# Side-chain requirements for a minibinder against PilZ

The site on the pilus assembly protein PilZ, from Betaproteobacteria, posed a mixed chemical problem. Its strands presented aromatic side chains that invited nonpolar cover, while the neighbouring loops carried charged and polar groups that needed either water or hydrogen-bond partners. A 65-residue helical minibinder had to accommodate both.

Target sequence: MSGNILKVGFSNKNELAKAYIKQFKNGGIFVLDNHTLELGDEVFLIISLPEGNEPLAISGKVFWVSPSSAVGYRAGIGVQFNADRAGQDARSRIEVMLGGLLQNNMLEYYTF

Starting binder sequence: SSEEERREFIERLAKELRKLMKEAGLSEDLYRFLERQLERVVRSNDPKALEEYAKNVITLIKDNQ

Backbone model:
């Protein structure tokens, strides 16, 4: 039995905004790197938010794997939060923290 | 030429993927996200990258249903 545990941390709101995937139905986070994970894999995310509270601990599933050779992509995976209470709370907290940054066209999002 | 055939395959598959995405009832934000990613993948001129993109799209469409 293997658990896929992904740890990701963000030093400021701009870095969190670059990785947050508001377009996923339940919200999601982009994790940089060539992971061996595949679409549909279940993962457990430990997310360190900027401004230093306890990390978020939530379940998710891989819903995006960066296509190879694609111009302008950062290599990595997109994890959608599960539709449970922990996922809903994490989504709400991140979206409140980001506020207007979710719509700031000057940021280069990892998946846009 | 094989380059022309590759480009035609990519354009044809991209057209079919756009049709699928439009018919899937996706939110406007998700559709625009997928369209921007498709443009990037098409620019790569790599059929393998487009296949990988297609798998991503199918996964998201299934979740939306």
């Amino acid at each position: 039995m293997s658990g896929n545990i992904l740890k990701v941390g963000f030093s400021n709101k701009n870095e969190l905004a670059k990785a947050y995937i508001k377009q996923f139905k339940n919200g999601g986070i982009f994790v940089l790197d060539n992971h061996t994970l595949e679409l549909g894999d279940e993962v457990f995310l430990i997310i360190s938010l900027p401004e230093g509270n306890e990390p978020l601990a939530i379940s998710g599933k891989v819903f995006w794997v960066s296509p190879s050779s694609a111009v302008g992509y950062r290599a990595g995976i997109g994890v959608q939060f599960n539709a449970d209470r922990a996922g809903q709370d994490a989504r709400s907290r991140i979206e409140v923290m980001l506020g207007g940054l979710l719509q700031n066209n000057m940021l280069e999002y990892y998946t846009f | 030429s094989s380059e022309e055939e590759r480009r035609e395959f990519i354009e044809r598959l991209a057209k079919e993927l756009r049709k699928l995405m439009k018919e899937a009832g996706l939110s406007e934000d998700l559709y625009r996200f997928l369209e921007r990613q498709l443009e990037r993948v098409v620019r790569s001129n790599d059929p393998k990258a487009l296949e990988e993109y297609a798998k991503n799209v199918i996964t998201l469409i299934k979740d939306n249903q």

All structures and effects on binding described here were predicted by computation, not measured in a laboratory.

In the starting design, binder helices 2 and 3 met around the target's Trp64. Helix 2 also reached the target's Gln23, Tyr73 and Phe112, while helix 3 ran from its Pro67 loop to Phe63 and Lys25. Each mutant was made from, and compared with, the best design so far, termed the baseline.

## L13M

The L13M mutant, altered in helix 1, was a better predicted binder and became the baseline. Neither leucine nor methionine made steady contact with PilZ, although the binder's Gln37 gained a contact with target Thr111. A small adjustment of the helical bundle was possible, but no direct interaction explained the gain.

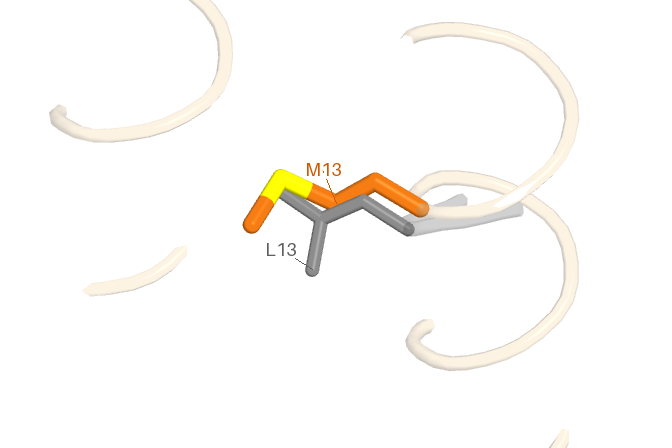
L13M, with the old side chain in gray and the new in orange; target residues, blue in close-ups, are too distant to be drawn here. Here and below, any dashes link polar atoms that lie close in one sampled model; the text counts only contacts that most of the models share.

## Q37V

Q37V, in helix 2, left predicted binding about the same and was not kept. Gln37 had rested against target Trp64 and Thr111 and hydrogen-bonded to the Thr111 backbone. Valine, whose side chain cannot form that bond, touched Trp64 and Phe112, so nonpolar contact may have offset the polar loss.

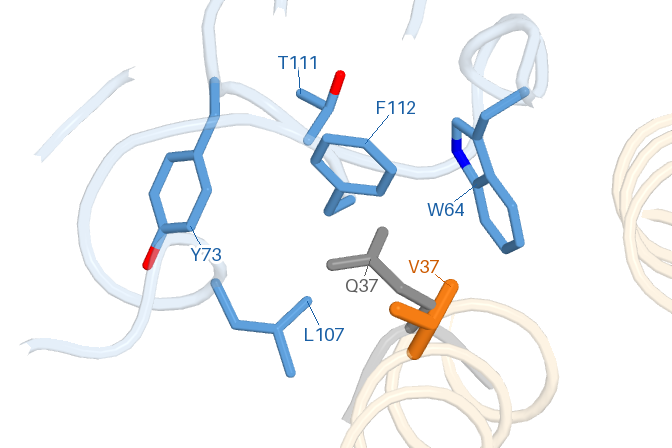
Q37V among target residues including Trp64, Tyr73, Thr111 and Phe112.

## L30I

With L30I, in helix 2, the modelled interaction became far weaker. Both isomers only grazed target Gln23, but the binder's Gln37 lost its packing and hydrogen bond with target Thr111, and its Leu60 lost target Phe63. Isoleucine branches closer to the backbone than leucine and may have disturbed how the helices sat together.

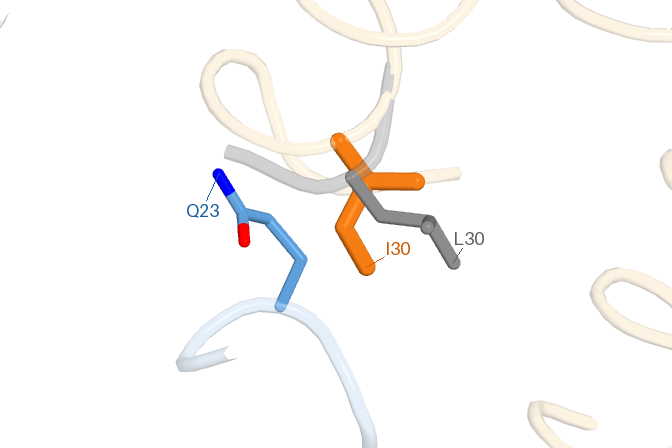
L30I beside target Gln23.

## L60M

The helix 3 mutation L60M was predicted to weaken binding greatly. Leu60 had lain against the target's aromatic cluster of Phe24, Phe63 and Trp64. Methionine retained Phe24 and Trp64 but not Phe63, and binder Gln37 no longer packed against target Thr111. The forked end of leucine probably spanned these rings better than an unbranched chain.

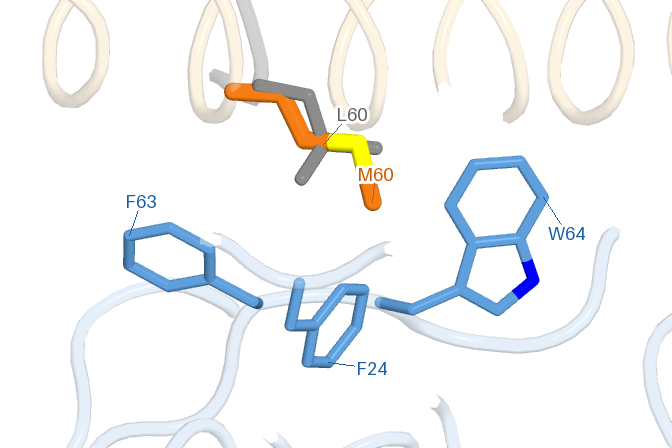
L60M with target Phe24, Phe63 and Trp64.

## L34A

L34A, in helix 2, produced a much poorer predicted binder. Leu34 had helped cover target Trp64, whereas alanine made no lasting target contact. Elsewhere, binder Phe33 and Thr59 gained target Phe24 and Leu39, respectively, while binder Asp46 and Leu60 lost packing with Ser69 and Phe63. The new contacts apparently could not repay these losses and the gap beside the tryptophan.

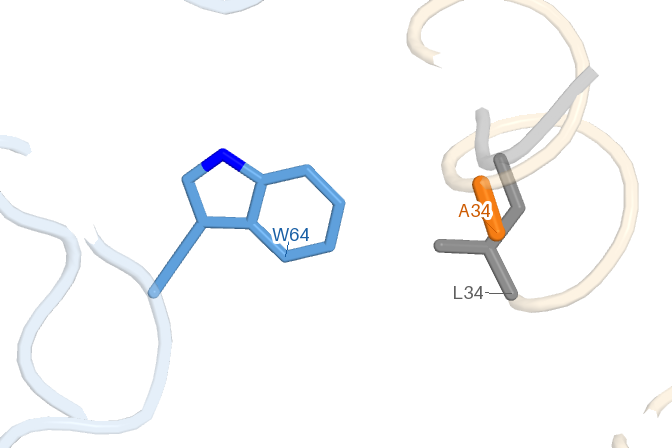
L34A next to target Trp64.

## T59K

The T59K mutant, changed in helix 3, underperformed heavily in silico. Lysine preserved threonine's contact with target Phe63 and added Leu39, but the binder's Asp63 lost its salt bridge and backbone hydrogen bond to target Lys25, along with its hydrogen bond to Gln80. A positive charge one turn from Asp63 may have competed for the carboxylate or repelled Lys25.

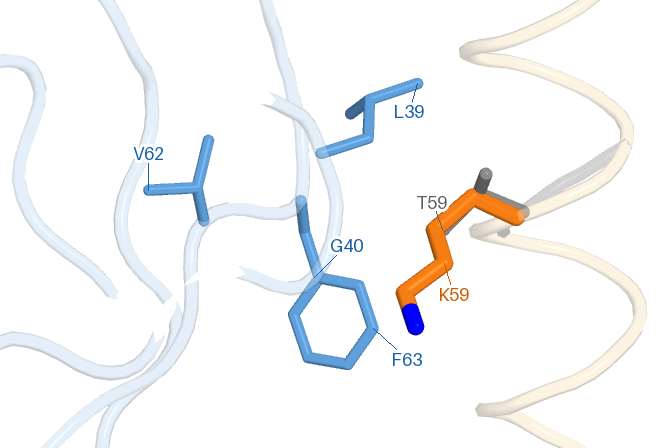
T59K with target Leu39, Gly40, Val62 and Phe63.

## F33T

F33T, in helix 2, made little difference to the modelled interaction, and the baseline stood. Phe33 had contacted target Gln23, Trp64 and Thr111. Threonine instead hydrogen-bonded to Gln23 and touched Phe112, while binder Gln37 lost its packing with Thr111. This roughly even exchange suggested that the aromatic ring was dispensable.

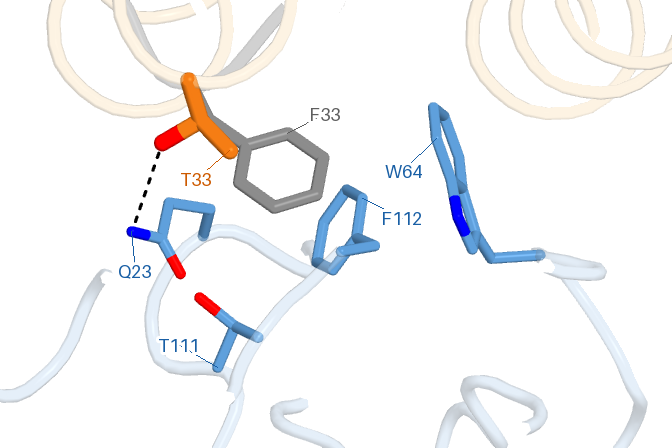
F33T amid target Gln23, Trp64, Thr111 and Phe112.

## A49V

Predicted binding weakened sharply with A49V, in helix 3. Ala49 had only brushed target Pro67 and Ser68. Valine reached Ser69, and binder Glu52 gained packing with Ser68, but binder Val41 lost Pro67 and binder Asp46 lost its hydrogen bond and packing with Ser69. The added bulk plausibly shifted this target loop against the binder.

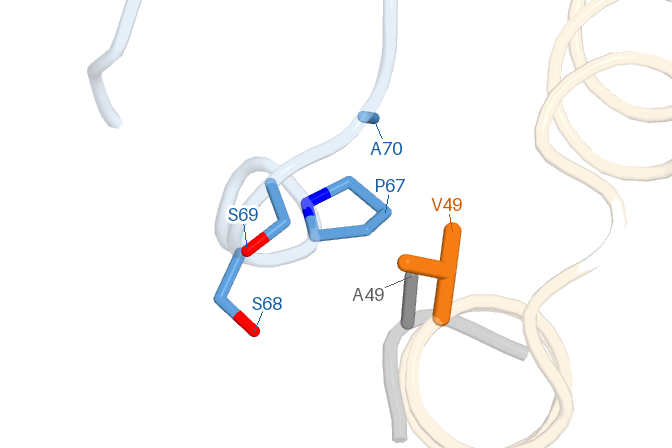
A49V alongside target Pro67, Ser68, Ser69 and Ala70.

## F33M

The F33M mutant outperformed the baseline in silico and replaced it, carrying L13M forward. Methionine kept the ring's contacts with target Gln23 and Trp64 and exchanged Thr111 for Phe112, although binder Gln37 lost its packing with Thr111. A flexible nonpolar chain may have fitted between these residues better than either rigid phenylalanine or short threonine.

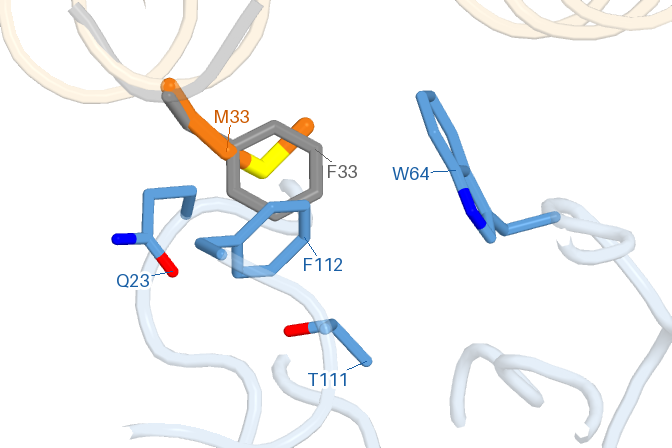
F33M with target Gln23, Trp64, Thr111 and Phe112.

## N56A

N56A, in helix 3, gave a far poorer predicted binder. Asn56 had leaned on target Trp64 and hydrogen-bonded to the backbone of Val65. The alanine mutant could not be placed reliably on PilZ, so its contacts were unknown. The amide's bond to the target strand had probably helped to hold the helix in register.

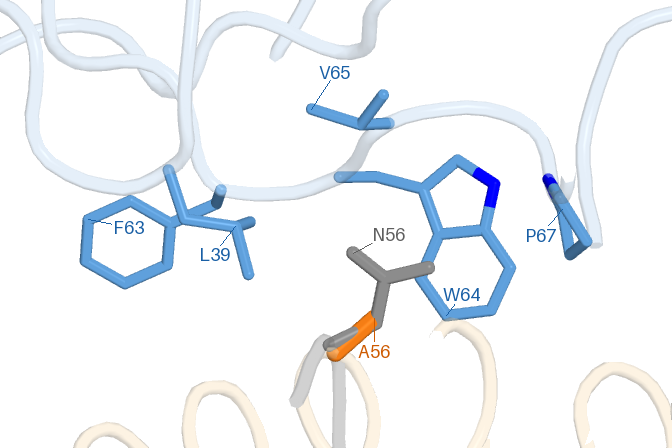
N56A near target residues including Phe63, Trp64 and Val65.

## M33Y

The modelled interaction grew much weaker with M33Y. Tyrosine retained methionine's contacts with target Gln23 and Phe112 but touched Thr111 in place of Trp64. Losing Trp64 was unlikely to be the whole cause, since threonine had done so without penalty relative to phenylalanine. A rigid ring extended by a hydroxyl may have been difficult to accommodate.

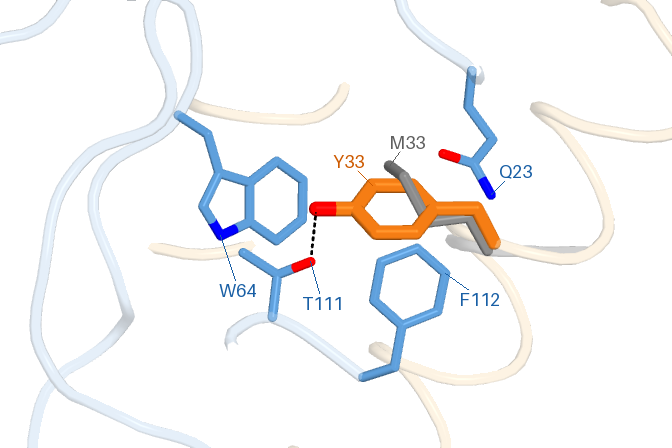
M33Y among target Gln23, Trp64, Thr111 and Phe112.

## L30F

L30F was predicted to weaken binding. Phenylalanine, like leucine in this baseline, lay against target Gln23. The binder's Met33, however, lost target Trp64, while its Arg36 and Arg40 gained Phe112 and Gly72, respectively. Together with L30I, this suggested that leucine's shape mattered through its influence on other interface residues.

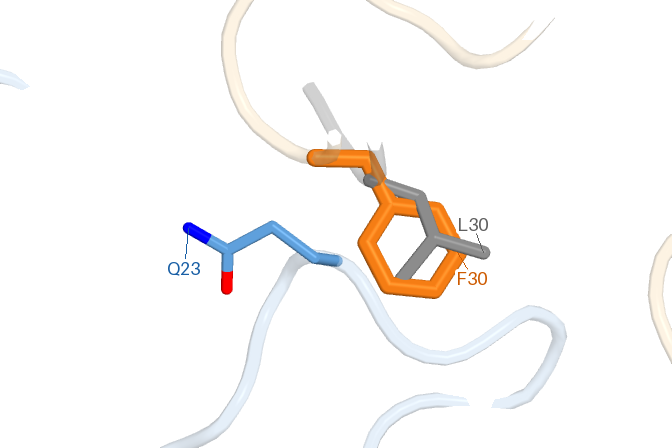
L30F next to target Gln23.

## D63E

The D63E mutant, altered near the end of helix 3, underperformed in silico. Glutamate kept the contact with target Phe63 but lost aspartate's salt bridge and backbone hydrogen bond to Lys25 and its hydrogen bond to Gln80. Because the charge was unchanged, the extra methylene probably carried the carboxylate out of position.

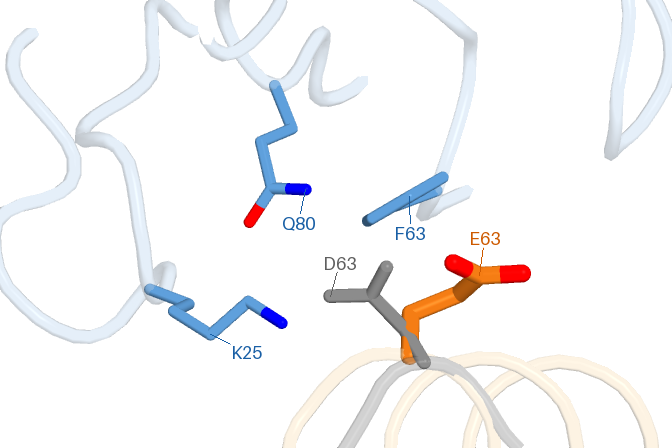
D63E with target Lys25, Phe63 and Gln80.

## E52Q

E52Q, in helix 3, was predicted to strengthen binding and joined L13M and F33M in the baseline. Glu52 had touched target Pro67 and hydrogen-bonded to the side chain and backbone of Ser68. Glutamine gave up those bonds and lay against Val65 and Pro67. Binder Ala49 also settled onto Pro67, while binder Asp46 lost its interactions with Ser69. A neutral amide is less costly to remove from water than a carboxylate, which may have suited this nonpolar patch.

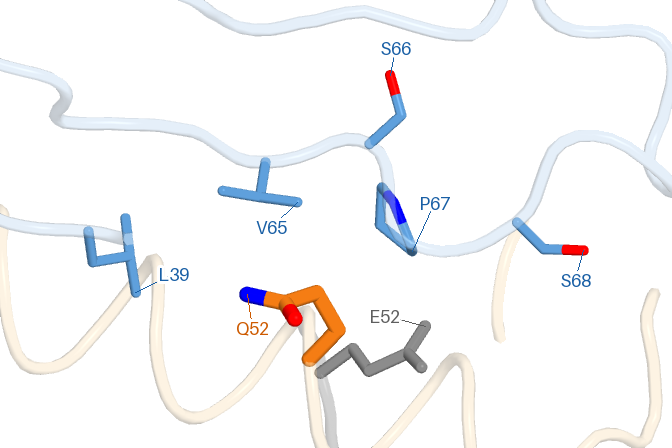
E52Q beside target residues including Val65, Pro67 and Ser68.

## Y53W

Y53W, in helix 3, yielded a much poorer predicted binder. Both rings contacted target Trp64, but binder Ala49 lost its contact with target Pro67. The larger indole may have crowded the interface, although the contacts alone did not explain the size of the loss.

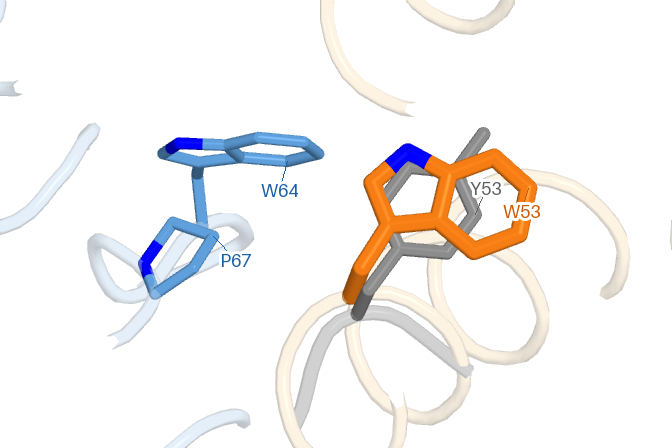
Y53W with target Trp64 and Pro67.

## R40P

The R40P mutant, changed in helix 2, roughly matched the baseline in silico and was not adopted. Proline kept arginine's packing against target Tyr73 without its hydrogen bond. Binder Asp46 regained its interactions with target Ser69, while binder Ala49 lost Pro67. These changes may have balanced, despite the strain that proline usually imposes on a helix.

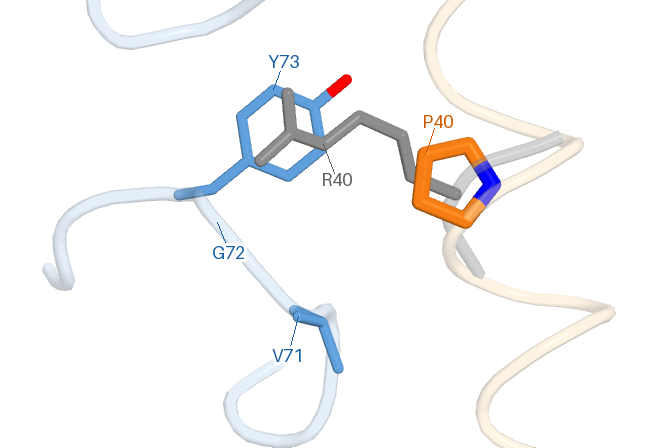
R40P near target Val71, Gly72 and Tyr73.

## L13M, F33M and E52Q together

The best design combined L13M, F33M and E52Q. It was a far better predicted binder than the starting design, and its interface was modelled with confidence.

Final binder sequence: SSEEERREFIERMAKELRKLMKEAGLSEDLYRMLERQLERVVRSNDPKALEQYAKNVITLIKDNQ

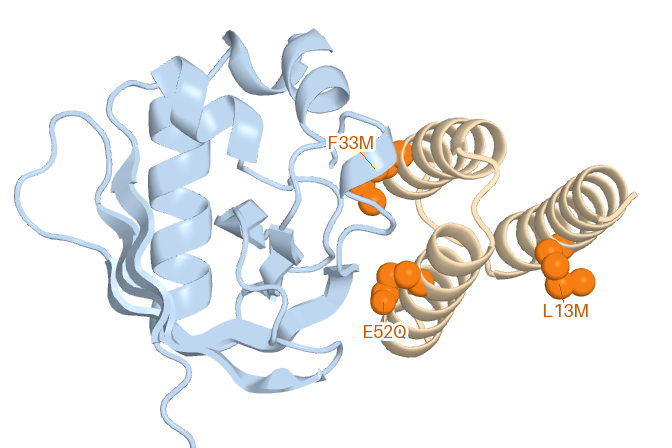
The final complex, with PilZ in pale blue, the binder in pale orange and the side chains introduced by L13M, F33M and E52Q as orange spheres.

The predictions favored a closely fitted cover for the target's aromatic residues, with binder Leu34 and Tyr53 against Trp64 and binder Leu60 spanning Phe24, Phe63 and Trp64. They also favored short, precisely placed polar groups on helix 3: Asn56 for the target's Val65 backbone, and Asp63 for its Lys25 and Gln80, with uncharged Thr59 between them.

Around this core, the preferred binder residues were leucine at 30, flexible methionine at 33, small alanine at 49 and neutral glutamine at 52, together with methionine at 13, away from the interface. The hydrogen bonds of binder Gln37 and Arg40 appeared replaceable.

The predictions argued against trimming binder positions 34 or 56 to alanine, enlarging 49 or 53, or placing tyrosine at 33 or lysine at 59. Even the conservative mutations L30I, L60M and D63E weakened modelled binding, suggesting that this site needed a particular side-chain shape and reach as well as suitable polarity.